# Side-chain chemistry at the interface of a minibinder and a RelE/ParE family toxin

The site on this type II toxin-antitoxin system RelE/ParE family toxin from *Duganella vulcania* posed a mixed chemical problem. Aromatic and aliphatic side chains on its helices and strands lay close to both acidic and basic ones, so a binder had to cover nonpolar surface while accommodating either charge. All structures and binding effects described here were computed, and none was measured.

Target sequence: MIVRWSRAAEKSFGDTLRRIHQQDPGTSQLILQRVHRALAVLVIQPGVGTPIPGTHIRRFVIPRTGHYIDYRVVDGELLISKWMRQTRKRKN

Starting binder sequence: EDFTVSDFREVLEILKDLIKNGKFPVSVEALKEIADILKKKISKSRSPDDPEFQGLVIILMQLQQLIDFLERERRQ

A model of the two together, with the target as the first chain:
Amino acid sequence: MIVRWSRAAEKSFGDTLRRIHQQDPGTSQLILQRVHRALAVLVIQPGVGTPIPGTHIRRFVIPRTGHYIDYRVVDGELLISKWMRQTRKRKN
Amino acid sequence: EDFTVSDFREVLEILKDLIKNGKFPVSVEALKEIADILKKKISKSRSPDDPEFQGLVIILMQLQQLIDFLERERRQ
Repeated sequence: MIVRWSRAAEKSFGDTLRRIHQQDPGTSQLILQRVHRALAVLVIQPGVGTPIPGTHIRRFVIPRTGHYIDYRVVDGELLISKWMRQTRKRKN
Repeated sequence: EDFTVSDFREVLEILKDLIKNGKFPVSVEALKEIADILKKKISKSRSPDDPEFQGLVIILMQLQQLIDFLERERRQ
């Protein structure tokens, strides 16, 4: 299955990698490797992501990156439409 | 340094469209040579503030995913 990124998702991912690289270049390379490995799984088993109710979109938390992607299968391709930081902190 | 992130992105999109339509216009070996060129450009652009650096890194990842896809298709 071919993978495509929306321009917004690709830009968001690039901005994240740049920000992390400025603090720790080794960490940015680990993030990239983990995303690459996660996408290799998703192209074989696209059903492992969590369905977002009321949509055709699934969400996958990429292990050990603190981020998730939103994606869907469109015309036999895996389209990534979002890259977002997973922020589960609830501030009072 | 004639090739930009935008140039590589355009080539990747064209290749993906061709492969989606059942055409395999390039060998896996040719794609690996392009990946080596990208790796060399990334090595030259070691500034963390250079937007081209992260763009090239992401393009390389996408090219490697395309190589992995084509290698899987060949085994069938």

The 76-residue binder initially met the target through helix 1, helix 3 and the loop preceding helix 3. Each variant was built on, and compared with, the baseline, meaning the best design up to that point. Replacements always refer to binder residues.

## Helix 1 charges and the middle of helix 3

The binder bearing R9Q/Q54T was predicted to underperform the baseline. In helix 1, glutamine could not keep the salt bridge from binder R9 to target E10. In helix 3, the shorter threonine met target G14 instead of L17 and R18. Either loss may have outweighed a new hydrogen bond from binder D68 to target H36.

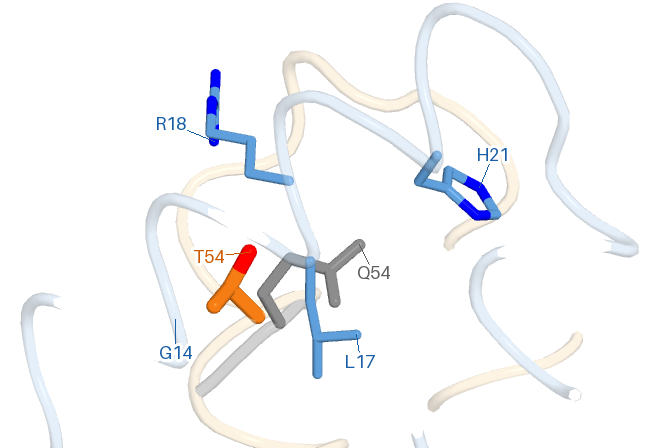
Q54T beside target G14, L17, R18 and H21, with the old side chain gray, the new one orange and target residues blue. The close-ups each come from a single predicted structure, whose polar contacts are dashed; the description keeps to bonds found in a majority of the models.

The model suggested that D17E/K20E left affinity far lower than before. No reliable complex was obtained. In helix 1, binder D17 had paired with target R4, while K20 lay against target D75 and E77. Putting a carboxylate beside those acids plausibly caused repulsion, although the replacements were not separated.

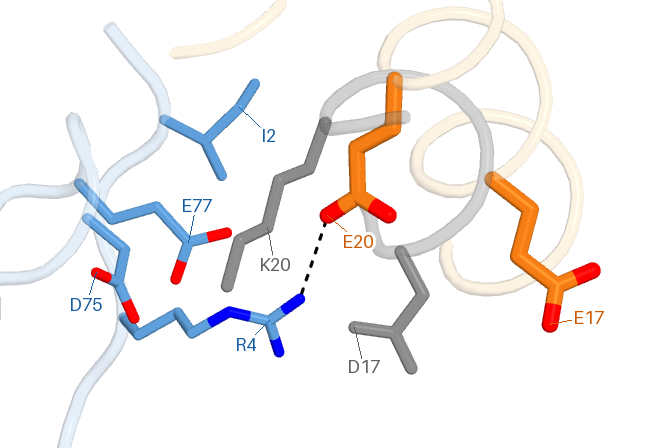
K20E and D17E with target I2, R4, D75 and E77.

Predicted binding after P48A/M61L was better than that of the baseline. Leucine at 61, in helix 3, kept methionine's contacts with target W5, F13, L32, V35 and H36, and may have filled this largely hydrophobic pocket with less flexibility to lose. In the loop, alanine touched target R18 and Q22, where proline had touched H21 and Q22. Both replacements were carried forward.

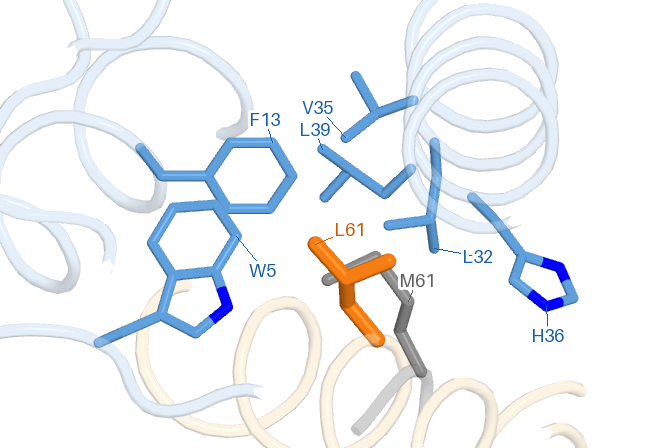
M61L among target W5, F13, L32, V35, H36 and L39.

Carrying R9M/Q62K/Q64L, the binder was expected to bind much more weakly than the baseline. Its placement was too uncertain to interpret. Methionine removed the charge that paired with target E10. In helix 3, lysine displaced a glutamine that had touched target W5 and hydrogen-bonded to E10, and leucine displaced one lying against H36. Individual effects remained unknown.

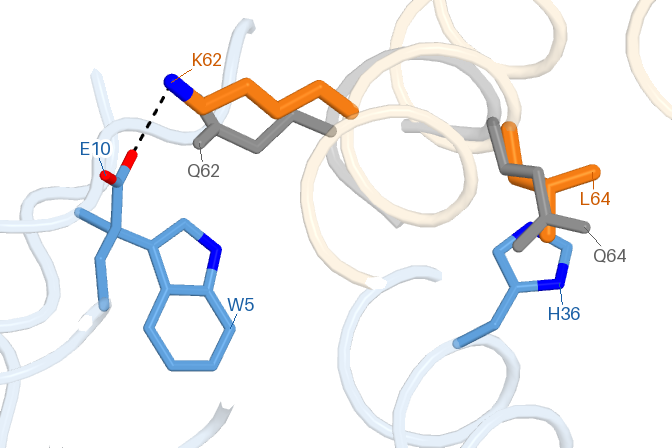
Q62K and Q64L with target W5, E10 and H36.

## Contacts around target H21, E77 and W5

The R9M/F53Y variant underperformed the baseline in the prediction. Tyrosine in helix 3 preserved phenylalanine's contacts with target L17, R18 and H21 and added hydrogen bonds to H21 and S28. Methionine, however, only grazed target E10. The lost salt bridge was a plausible cause, leaving the value of tyrosine open.

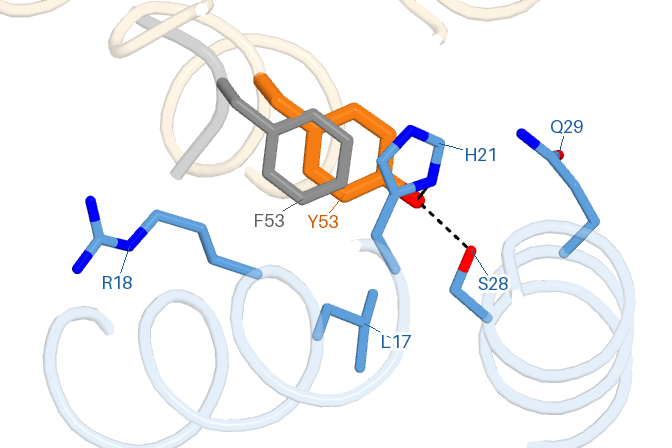
F53Y with target L17, R18, H21, S28 and Q29.

With K20L/L60I, modelled affinity was lower than before. Binder K20 had formed a salt bridge with target E77 and a hydrogen bond to the D75 backbone. Leucine reached target I2 and E77 but could supply neither polar interaction. In helix 3, the β-branched isoleucine also lost most of the contact with target L32.

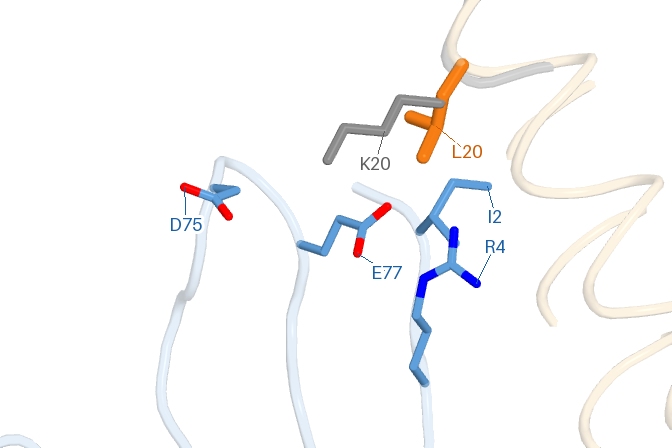
K20L with target I2, R4, D75 and E77.

Computed binding after F53L/F69M/R72Y was far worse than that of the baseline. No dependable arrangement emerged. Binder F53 had covered target L17, R18 and H21, and F69 had covered M1 and I2, whereas R72 had been peripheral. Removing aromatic rings from both ends of the helix 3 contact surface may have loosened it.

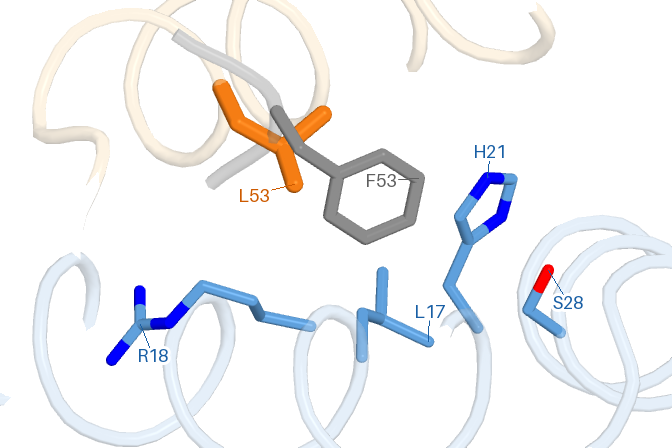
F53L with target L17, R18, H21 and S28.

With R46D/Q62N/Q65N, the binder was predicted to be stronger than the baseline. Loop position 46 had no persistent target contact before or after. In helix 3, N62 gave up the hydrogen bond to target E10, and N65 gave up one to W5 while touching V3 and L39. Binder L61 now reached target L39 as well. Shorter amides may have let the helix seat better, though no replacement was isolated. All three entered the baseline.

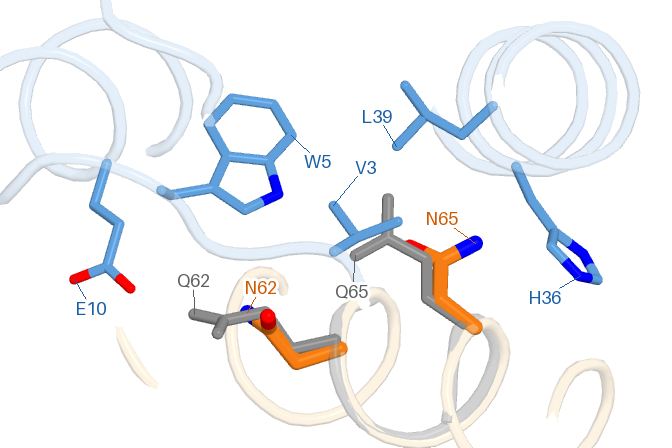
Q65N and Q62N with target V3, W5, E10, H36 and L39.

## Target R4 and the flanks of helix 3

The binder bearing D17E/L60M was predicted to fall short of the baseline. Glutamate retained the salt bridge to target R4, so charge alone did not explain the result. Methionine made only slight contact with target L32, and binder K20 lost its hydrogen bond to the target D75 backbone, suggesting a poorer fit.

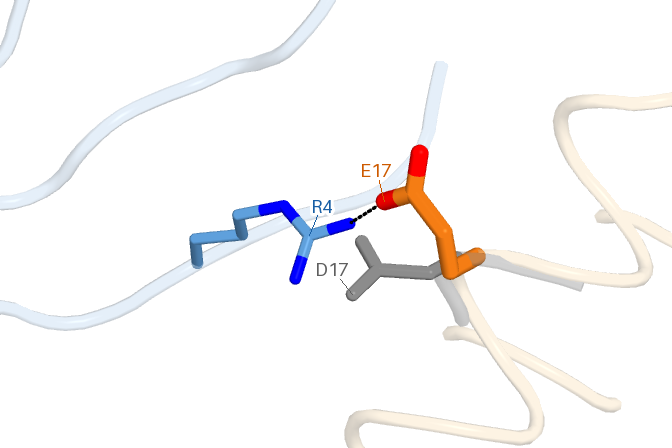
D17E beside target R4.

The model indicated that Q54S/N62W reduced affinity. Serine hydrogen-bonded to the target G14 backbone but lost glutamine's contact with R18 and hydrogen bond to D15. Tryptophan merely brushed target V3 and R4. Binder E13 and D17 both lost their salt bridges to R4, possibly because the bulky ring disturbed that region.

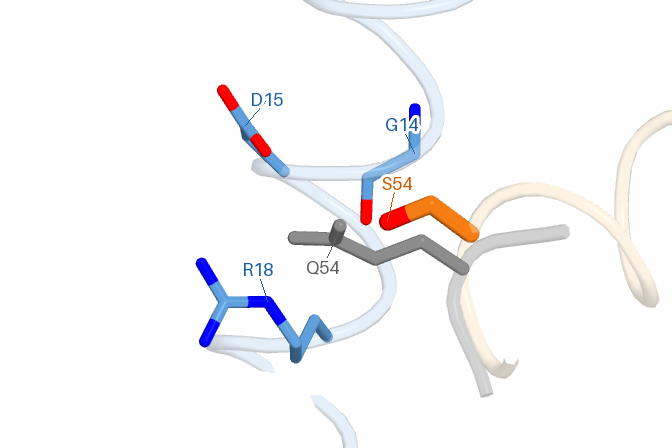
Q54S with target G14, D15 and R18.

After R9W/D68L, expected binding was much worse than that of the baseline. The model could not place the binder reliably. Hydrophobic side chains had replaced both the arginine paired with target E10 and the helix 3 aspartate hydrogen-bonded to target H36, probably leaving those polar groups without partners.

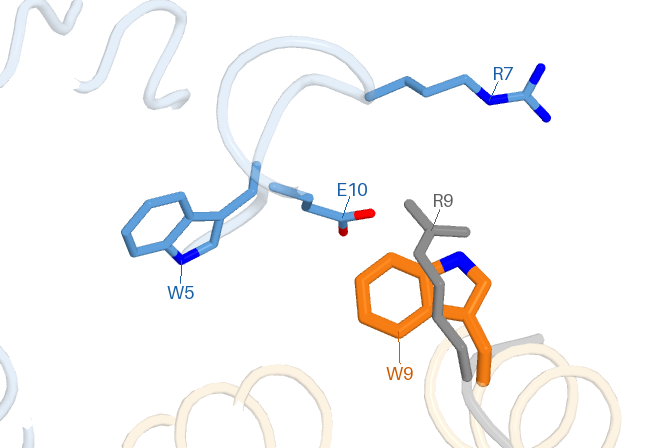
R9W with target W5, R7 and E10.

Carrying D17H/L60Q, the binder was modelled as weaker than the baseline. Glutamine still touched target L32, albeit as a polar group against a hydrocarbon. Histidine lost the salt bridge to target R4, and binder K16 now lay near that arginine, like charge to like. The aspartate may have helped to offset these positive charges.

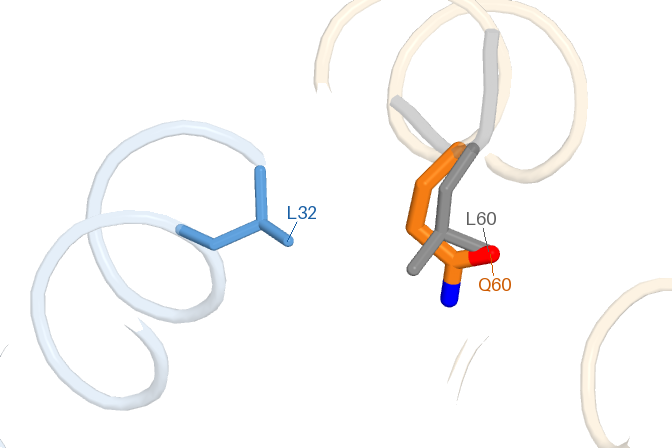
L60Q beside target L32.

## The loop and the edges of the interface

The E1S/D49S variant was predicted to outperform the baseline. Neither serine made a lasting target contact, and only D49 had even grazed the target, at Q22. Nearby, binder S47 gained a hydrogen bond to the Q22 backbone, and binder R9 gained contact with target R7. The benefit appeared indirect, perhaps through a loop adjustment. This variant became the baseline.

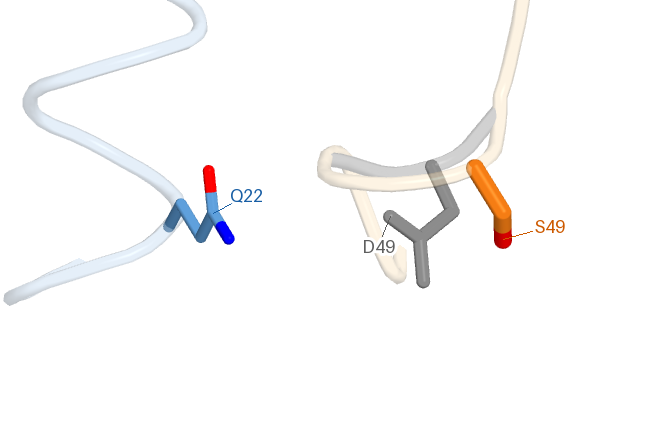
D49S beside target Q22.

According to the model, D17P/R72K lowered affinity. Proline removed the salt bridge to target R4 and, lacking a backbone amide hydrogen, may have distorted helix 1, where binder R9 lost packing against target R7 and E10. Position 72, late in helix 3, was marginal with either side chain, making proline the likelier cause.

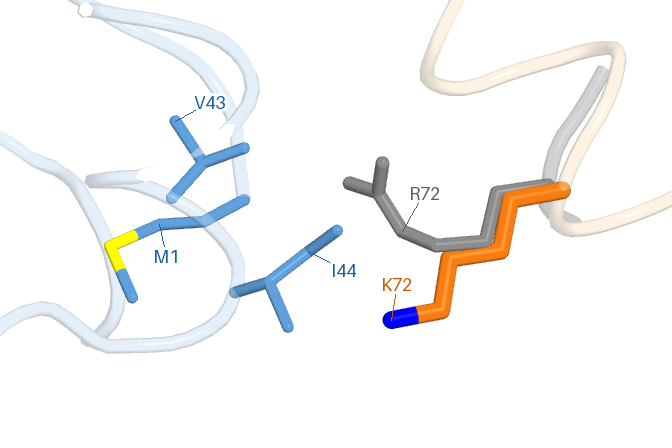
R72K with target M1, V43 and I44.

Predicted binding after E10L/K16R/F53H was far below that of the baseline. Binder position 10, in helix 1, stayed clear of the target. Arginine at 16 kept the hydrogen bond to the target V3 backbone but lost lysine's packing against I2 and R4. Histidine at 53 retained only target H21, releasing L17 and R18. Reduced coverage at both sites probably contributed.

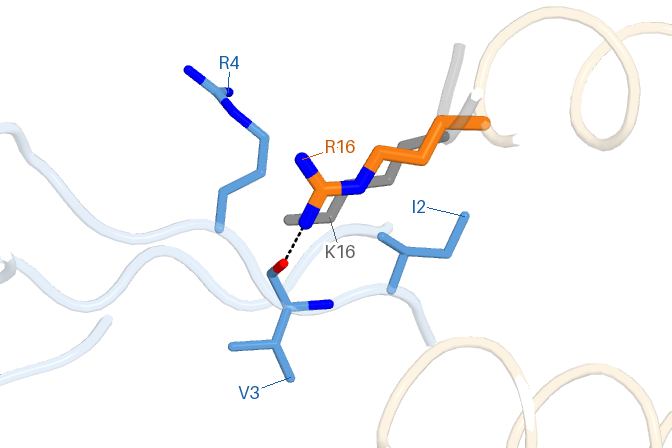
K16R with target I2, V3 and R4.

## The hydrophobic pocket and its polar surroundings

With V57F/L61T/Q64N, the binder was expected to be much weaker than the baseline. It yielded no trustworthy complex. Small, polar threonine probably underfilled the pocket occupied by binder L61, while phenylalanine may have crowded target F13, G14, L17 and L32, which valine had only skimmed. Asparagine also shortened the side chain facing target H36.

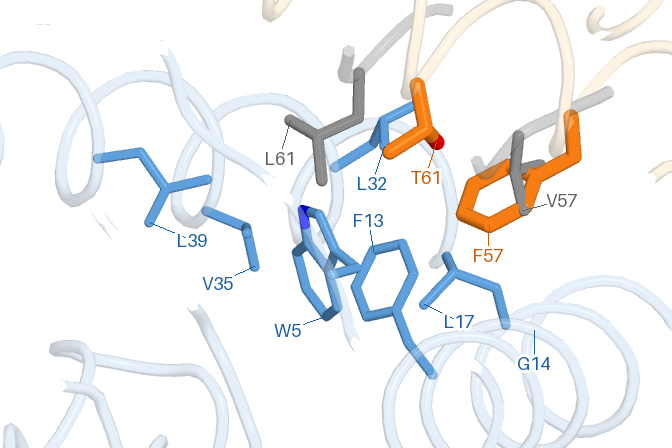
L61T and V57F laid onto the earlier design's pose, with target W5, F13, G14, L17, L32, V35 and L39.

The binder bearing D17Y/Q54H trailed the baseline in the prediction. Histidine hydrogen-bonded to target G14 and D15 but gave up glutamine's contact with R18. Tyrosine found no stable partner in place of the salt bridge to target R4, and binder R9 and K16 lost some packing. The added hydrogen bonds apparently did not compensate.

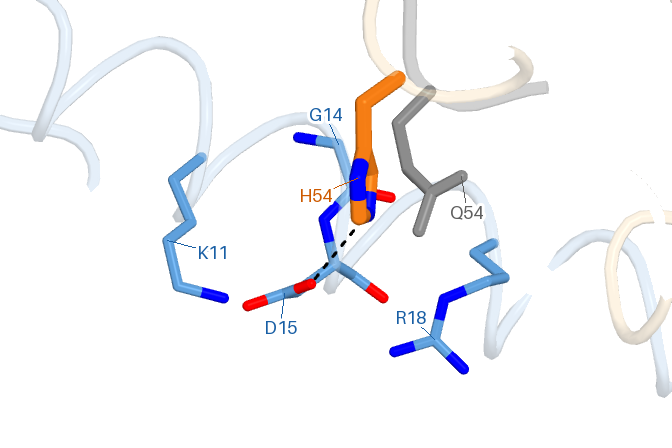
Q54H with target K11, G14, D15 and R18.

The model suggested that K20A/S47D left affinity lower than before. Alanine could reproduce neither the salt bridge to target E77 nor the hydrogen bond to the D75 backbone. In the loop, aspartate lost serine's contacts with target R18 and H21 and its hydrogen bond to the Q22 backbone. Either loss could have accounted for the decline.

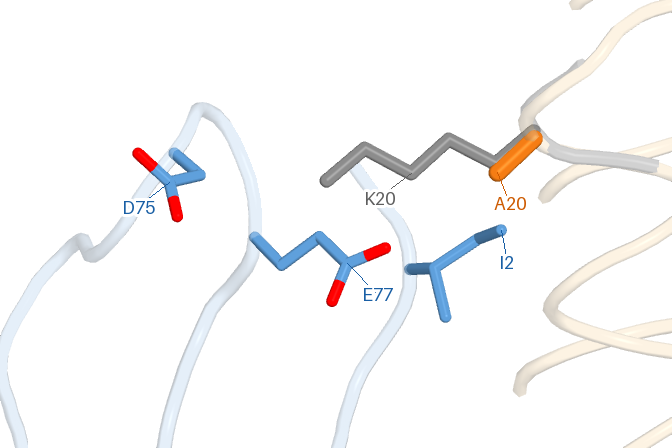
K20A with target I2, D75 and E77.

## The final interface

The best design overall carried E1S/R46D/P48A/D49S/M61L/Q62N/Q65N. It was predicted to bind far better than the starting design, with a confidently modelled interface.

Final binder sequence: SDFTVSDFREVLEILKDLIKNGKFPVSVEALKEIADILKKKISKSDSASDPEFQGLVIILLNLQNLIDFLERERRQ

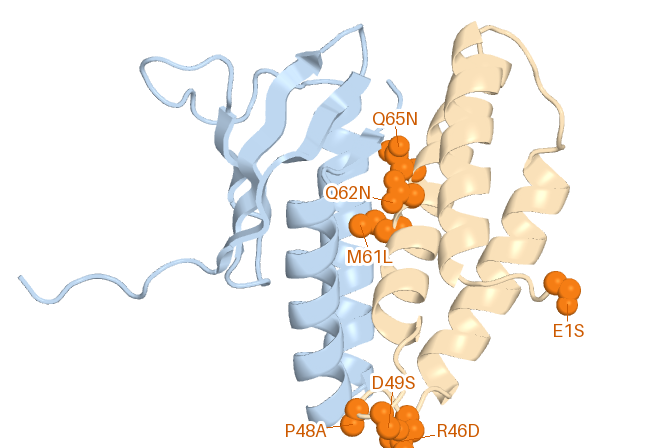
The whole final complex, with the target pale blue, the binder pale orange and side chains that differ from the start as orange spheres.

## What the predictions favored

Because replacements were always tested in groups, preferences at single positions remained inferences. The predictions favored a helix 3 centered on leucine at 61, in the pocket formed by target W5, F13, L32, V35, H36 and L39. Binder I58 and L60 extended this hydrophobic surface, with phenylalanines at 53 and 69 covering target L17, R18 and H21 at one end and M1 and I2 at the other. Around this core they favored a small residue at 57, asparagines at 62 and 65, glutamines at 54 and 64, and aspartate at 68 facing target H36.

On helix 1, they favored complementary charges: arginine at 9 for target E10, glutamate at 13 and aspartate at 17 for target R4, and lysine at 20 for target E77 and the D75 backbone. Lysine at 16 lay along target I2 and R4 and bonded to the V3 backbone. In the loop, small side chains at 47 to 49 suited the approach to target H21 and Q22.

The predictions argued against removing the helix 1 charges, placing an acid at 20 or proline at 17, giving up the aromatic coverage at 53 and 69, making 61 small and polar, or adding bulk at 57 or 62. New hydrogen bonds did not rescue variants that had lost an existing salt bridge.